Antibody side chains on the helical face of a HicB antitoxin

The surface this antibody covers is mostly helix, with a short strand and some loop at its edge. Acidic side chains are scattered across it, with small and greasy residues in between, so a binder here has to satisfy negative charge and also fill nonpolar ground. The protein is a type II toxin-antitoxin system HicB family antitoxin from Sphingomonas sp. AAP5. HicB proteins typically neutralize a partner toxin, HicA.

Target sequence: MNPFDYEVDILPLSAADGGGYTAVAPELPGCRSDGETPQEALDNIYDAIGCWIEAAREMGRPVPQPRRAAA

The binder is an antibody Fv, a heavy-chain variable domain (VH) paired with a light-chain one (VL). Residues are numbered sequentially along each chain, not by an antibody scheme.

Starting design: VH: EVQLVESGGGVVQPGRSLRLSCAASGFTFGYVAMHWVRQAPGKGPEWVAVIRQVRGKKHSADSVKGRFTISRDNSFNTLYLQMNSLGPEDTAVYYCARPYVSPENTARIHALAFWGQGTLVTVSS VL: QSVLTQPPSVSGAPGQRVTISCTGSSSFNIGGNYVHWYQQLPGRAPKLLIFDEKPYPSGVPDRFSGSKSGTSASLAITGLQTEDEAYYYCQSYDRSLKTVVFGGGTKVTVL

The structures and binding effects described here are all computed estimates, and only experiments could confirm them.

In the starting model, VH does most of the work. In CDR-H2, R52 pairs with target D47 and hydrogen-bonds to N44, while R55 and K57 both form salt bridges with D43. In CDR-H3, R98 pairs with E58 and R108 with D34, and V101 and P103 lie against the stretch from C51 to M59. In CDR-H1, T28 hydrogen-bonds to E54 and R57. Each mutant below is compared with the parent, the best design up to that point.

What happens when VH Y31→N in CDR-H1, VH P103→T in CDR-H3 and VL G32→R in CDR-L1 are made together? Predicted affinity rises, and this mutant becomes the parent. Y31 had hydrogen-bonded to the backbone of M1 and lain against P3, G50 and I53; N31 instead hydrogen-bonds to E54. T103 keeps its contact with W52 and A55, and adds a backbone hydrogen bond to W52 and a hydrogen bond to R61. R32 finds no lasting partner on the target. The new polar contacts may help, but the three mutations can't be separated.

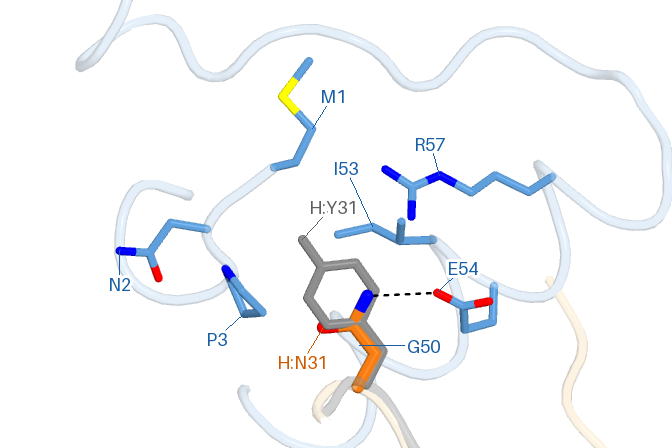
VH Y31→N, with the old side chain in gray, the new one in orange and target residues M1, N2, P3, G50, I53, E54 and R57 in blue. Throughout, dashed lines are the polar contacts of just the one model drawn; the discussion ignores those that don't recur across predictions.

Can CDR-H2 take VH Q53→E, V54→S and R55→K at once? This mutant is predicted to weaken binding greatly, so the parent stays. Q53 had hydrogen-bonded to the backbone of D47, whereas E53 places a negative charge near that acidic residue. S54 gives up V54's contacts with D43 and Y46 for a hydrogen bond to D47, and K55 no longer holds D43. Repulsion between E53 and D47 is a likely contributor, though not an isolated one.

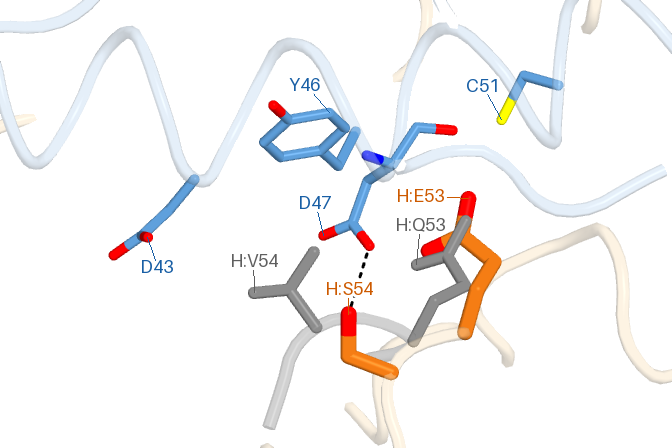
VH V54→S and Q53→E, with target residues D43, Y46, D47 and C51.

How does the parent respond to VH V32→H, Q53→M, R55→K and R98→H? Computed binding goes down by a large margin, and the parent is kept. The model does not settle on a trustworthy placement for this mutant, so its new contacts can't be read. At stake in the parent were V32 against E54, Q53 on D47, and the salt bridges from R55 to D43 and from R98 to E58. Histidine is usually much less charged than arginine, which may cost something at 98.

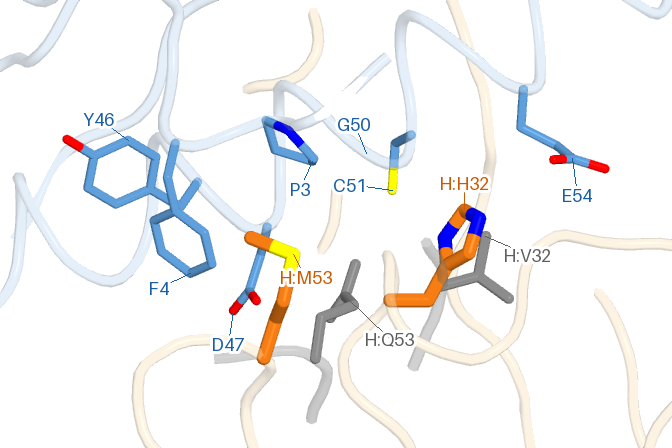
VH Q53→M and V32→H, with target residues P3, F4, Y46, D47, G50, C51 and E54.

What does VH S102→R, a single mutation in CDR-H3, do? Predicted affinity is far lower, and the parent stands. S102 only grazes C51, W52 and A55, so little contact was there to lose. The mutant's own pose is too uncertain to interpret, but a long, charged side chain may be hard to fit where a small one sat.

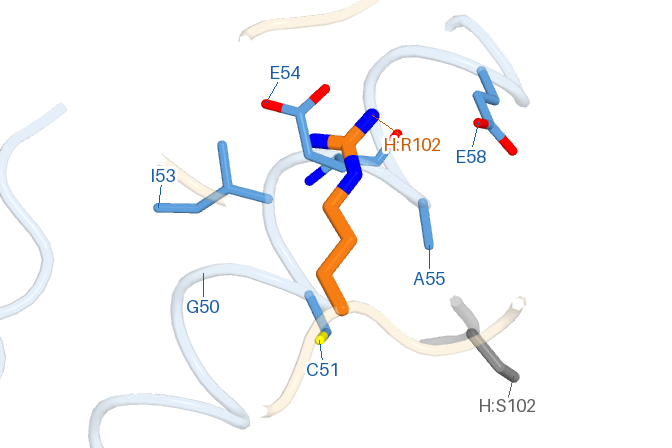
VH S102→R laid onto the parent's pose, with target residues G50, C51, I53, E54, A55 and E58.

And if VH T28→S, V54→L and S102→W are combined? The mutant is predicted to diminish binding severely and is not carried forward. The parent's T28 hydrogen-bonds to E54 and R57, and its V54 rests on D43, Y46 and D47, with a backbone hydrogen bond to D47. No reliable arrangement emerges for the replacements. Tryptophan is far bulkier than serine, which could be part of the trouble, but the two gentler mutations came along with it.

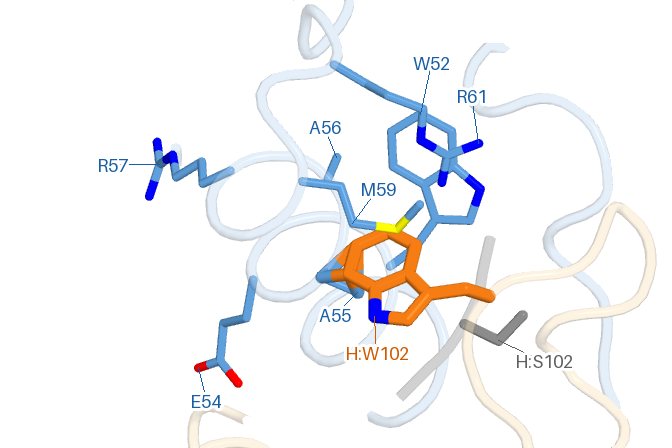
VH S102→W, with target residues W52, E54, A55, A56, R57, M59 and R61.

Would VH R98→M, S102→M and T106→R, together with VL K98→F, suit this surface? Computed binding drops steeply, leaving the parent in place. In the parent, VH R98 pairs with E58, T106 hydrogen-bonds to the backbone of R32, and VL K98 sits loosely near E40. Methionine and phenylalanine carry no charge to offer those acidic residues, and R106 brings a positive charge close to target R32. Either might matter, but the predicted pose is too unsure to tell.

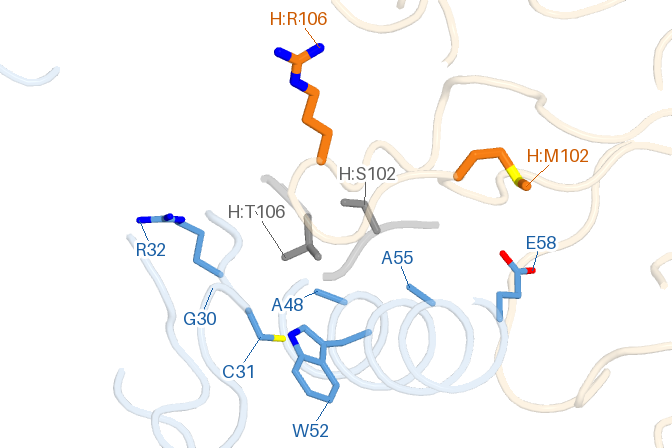
VH T106→R and S102→M laid onto the parent's pose, with target residues G30, C31, R32, A48, W52, A55 and E58.

What about VH V54→N, V101→Y and S102→N? Predicted affinity falls, and the parent remains. N54 keeps the backbone hydrogen bond to D47 but loses the side-chain contact with D43, Y46 and D47. Y101 holds on to C51 only, where V101 also covered E54 and A55. N31 gains a backbone hydrogen bond with C51, and R55 rests more closely on D43, which evidently doesn't compensate. The lost nonpolar contact at 54 and 101 is a reasonable suspect.

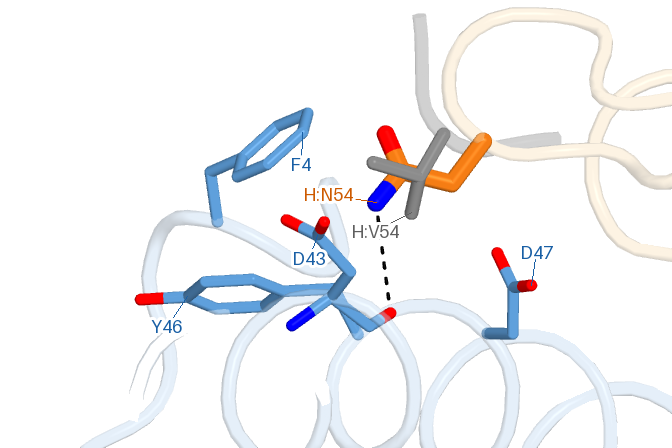
VH V54→N, with target residues F4, D43, Y46 and D47.

Suppose VH N31→L, R52→S and R108→S are joined by VL R95→K. Predicted affinity is essentially unchanged, so the parent keeps its place. L31 trades the hydrogen bond to E54 for contact with I53 and a backbone hydrogen bond with C51. S52 keeps only a hydrogen bond to D47, and S108 hardly reaches D34. In VL, K95 preserves the salt bridge to D34, as expected of another positive side chain. Gains and losses seem to balance, though which offsets which is unclear.

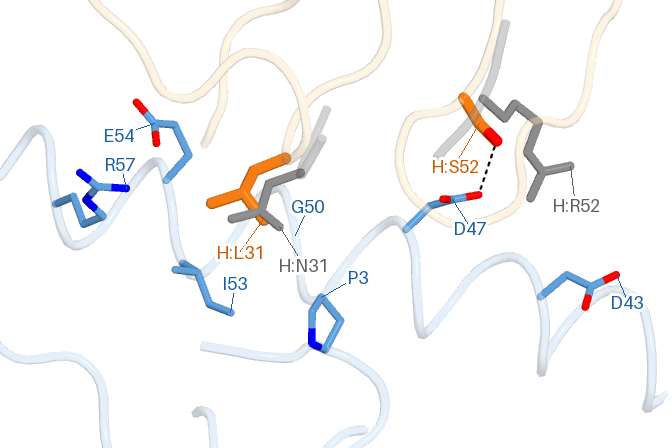
VH N31→L and R52→S, with target residues P3, D43, D47, G50, I53, E54 and R57.

Now take VH R52→G, S102→T, T103→V and R108→S. This mutant is predicted to weaken binding drastically, and the parent is retained. G52 has no side chain to hold N44 or D47, and S108 loses D34. V103 still covers W52, A55 and A56, and reaches M59, but the hydrogen bonds to W52 and R61 are gone. N31 also lets go of E54. The loss of polar and charged contacts probably outweighs the extra nonpolar contact.

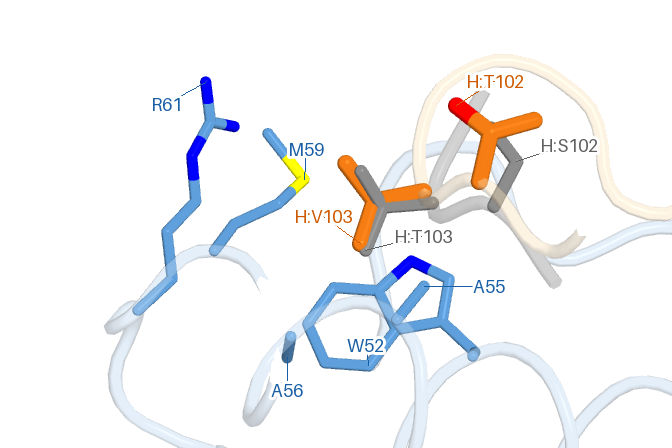
VH T103→V and S102→T, with target residues W52, A55, A56, M59 and R61.

Do VH V32→F, R55→Q and S102→N make a useful set? Computed binding goes down, and the parent is unchanged. F32 still lies against E54, but Q55 is neutral and scarcely meets D43, ending that salt bridge. V54 loses D43 and Y46, and T28 loses its hydrogen bond to R57. New contacts at the rim, including VL R95 to the backbone of G18, don't rescue the prediction. The missing charge at 55 is one plausible cause.

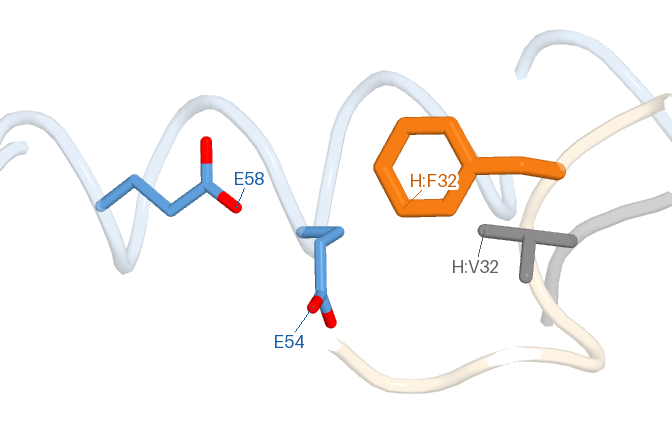
VH V32→F, with target residues E54 and E58.

What follows from VH V32→L and Q53→N with VL R95→K and T99→V? The mutant is predicted to strengthen binding, and it becomes the new parent. L32 touches C51 as well as E54. N53 hydrogen-bonds to the backbone of Y46 instead of D47, while R52 now also engages D43. V54 gives up D47, K95 keeps its salt bridge to D34, and V99 meets nothing steady on the target. Leucine's larger nonpolar side chain may help at 32, but the credit is shared among all four mutations.

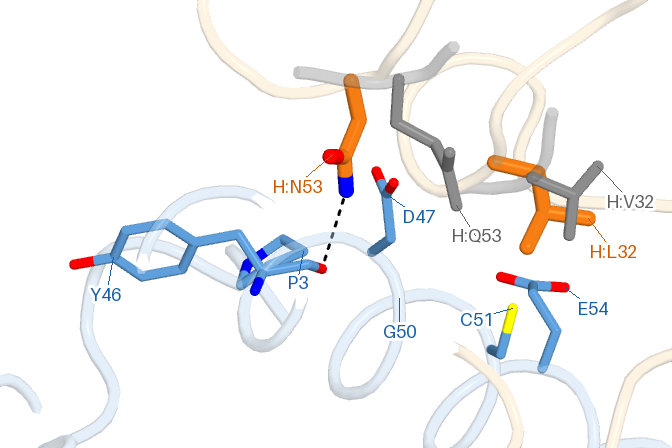
VH Q53→N and V32→L, with target residues P3, Y46, D47, G50, C51 and E54.

Is there room for VH F27→L, T28→D, S102→L and A107→S? Predicted affinity is much lower, and the parent holds. T28 is the residue with the most to lose, since it hydrogen-bonds to E54 and R57; F27 and A107 make only slight contact, with E54 and A48. The mutant's placement is not dependable. Still, aspartate at 28 would put negative charge near E54, a probable penalty.

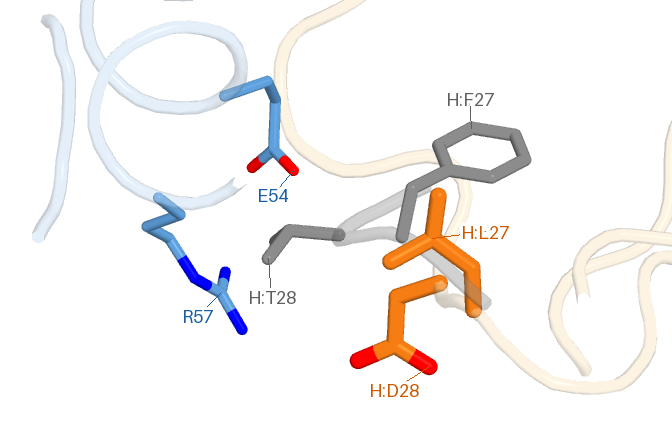
VH T28→D and F27→L laid onto the parent's pose, with target residues E54 and R57.

How do VH L32→M and R98→K fare alongside VL K95→Y? Binding is predicted to weaken by a wide margin, so the parent goes on. M32 keeps L32's contacts with C51 and E54. K98, though still positive, barely meets E58, and Y95 replaces the salt bridge to D34 with a hydrogen bond and contact along D34, G35 and E36. N31 also loses P3 and E54. The weakened charge pairing at both 98 and 95 may explain much of the fall.

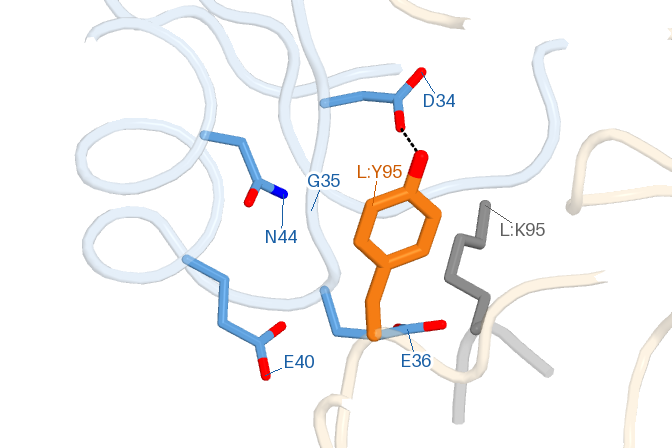
VL K95→Y, with target residues D34, G35, E36, E40 and N44.

Can VH L32→Y, Y100→D and A107→L be accommodated? Computed binding falls heavily, and the parent survives. L32 had been resting on C51 and E54, while Y100 and A107 were only light neighbors of C51 and A48. With no believable pose for the mutant, the contacts can't say which mutation does the harm.

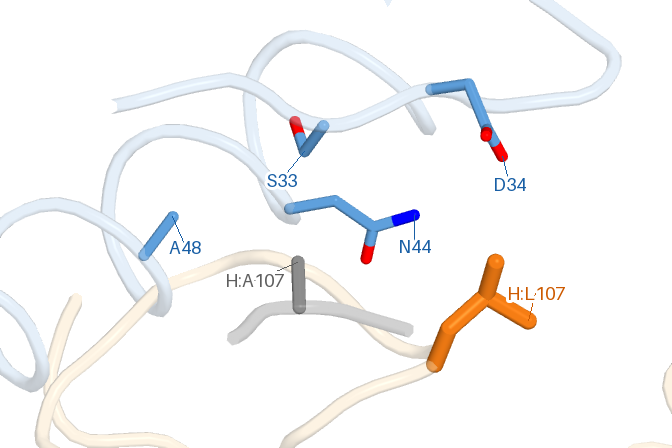
VH A107→L laid onto the parent's pose, with target residues S33, D34, N44 and A48.

What if CDR-H3 carries VH Y100→E, S102→Y and T103→Y? The mutant is predicted to impair binding badly, and the parent is kept. Y102 makes the same glancing contact with C51, W52 and A55 that S102 did. T103, however, had a backbone hydrogen bond to W52 and lay against W52 and A55, and Y103 keeps none of this. E100 has no steady partner either. The much larger side chain at 103 may be what displaces that contact.

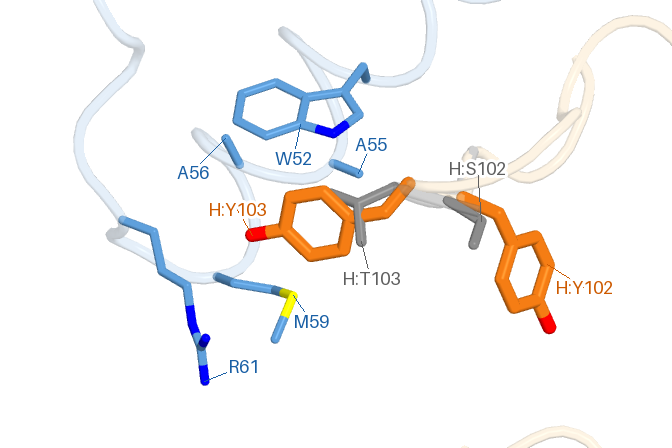
VH T103→Y and S102→Y, with target residues W52, A55, A56, M59 and R61.

And VH K57→L in CDR-H2, on its own? Predicted affinity is higher, and this mutant becomes the parent. K57 had a salt bridge to D43; L57 gives that up but still lies against the same residue. V54 regains D47, while N53 loses its hydrogen bond to the backbone of Y46. One possible reason is that R52 and R55 already supply D43 with positive charge, making a third such side chain dispensable.

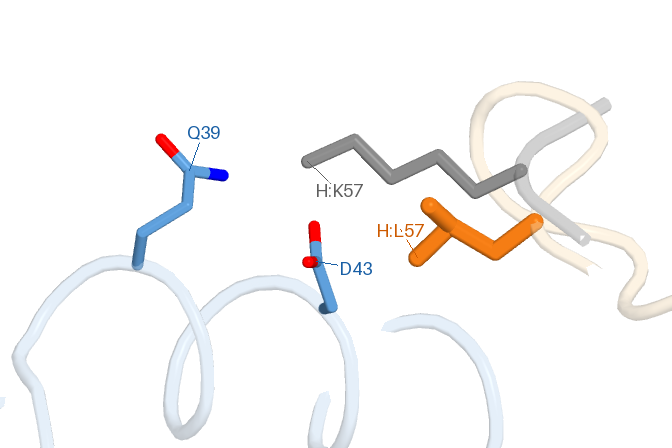
VH K57→L, with target residues Q39 and D43.

That mutant is the best design overall, with a predicted affinity far above the starting design's. It carries VH Y31→N, V32→L, Q53→N, K57→L and P103→T, and VL G32→R, R95→K and T99→V.

Final design: VH: EVQLVESGGGVVQPGRSLRLSCAASGFTFGNLAMHWVRQAPGKGPEWVAVIRNVRGLKHSADSVKGRFTISRDNSFNTLYLQMNSLGPEDTAVYYCARPYVSTENTARIHALAFWGQGTLVTVSS VL: QSVLTQPPSVSGAPGQRVTISCTGSSSFNIGRNYVHWYQQLPGRAPKLLIFDEKPYPSGVPDRFSGSKSGTSASLAITGLQTEDEAYYYCQSYDKSLKVVVFGGGTKVTVL

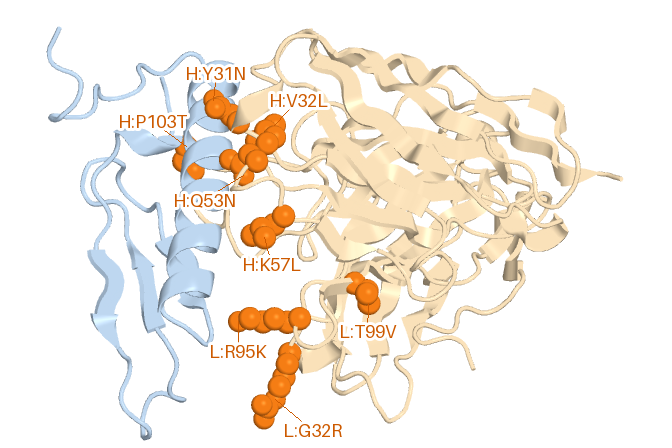
The whole final complex, with the target in pale blue, the binder in pale orange and the side chains that differ from the start as orange spheres.

What does this target want from a binder? Above all, the predictions favor positive charge matched to its acidic residues. VH R55 faces D43 and R98 faces E58, and every mutant that replaced either one scored lower in the predictions, lysine included, though always with other mutations present. R52 serves D43, N44 and D47; serine there was tolerated in one combination, while glycine appeared in a much weaker one. On VL, position 95 seems to want a positive side chain for D34, and arginine and lysine both serve.

Between those charges, the predictions favor modest nonpolar side chains. V54 covers D43, Y46 and D47, and V101 covers C51, E54 and A55; no replacement tried at either position came out ahead. Leucine looks best at 32, where histidine, phenylalanine, methionine and tyrosine all appeared in weaker mutants. Leucine at 57 has the clearest support, because it was tested alone.

Small polar residues suit the rest. T28 bonds with E54 and R57, N31 with E54, and T103 with W52, where valine and tyrosine both came with large predicted losses. S102 is best left alone: arginine by itself was costly, and no mutant with another residue there improved on its parent. It also seems wise to avoid adding negative charge near D47 or E54, though those warnings come from combined mutations.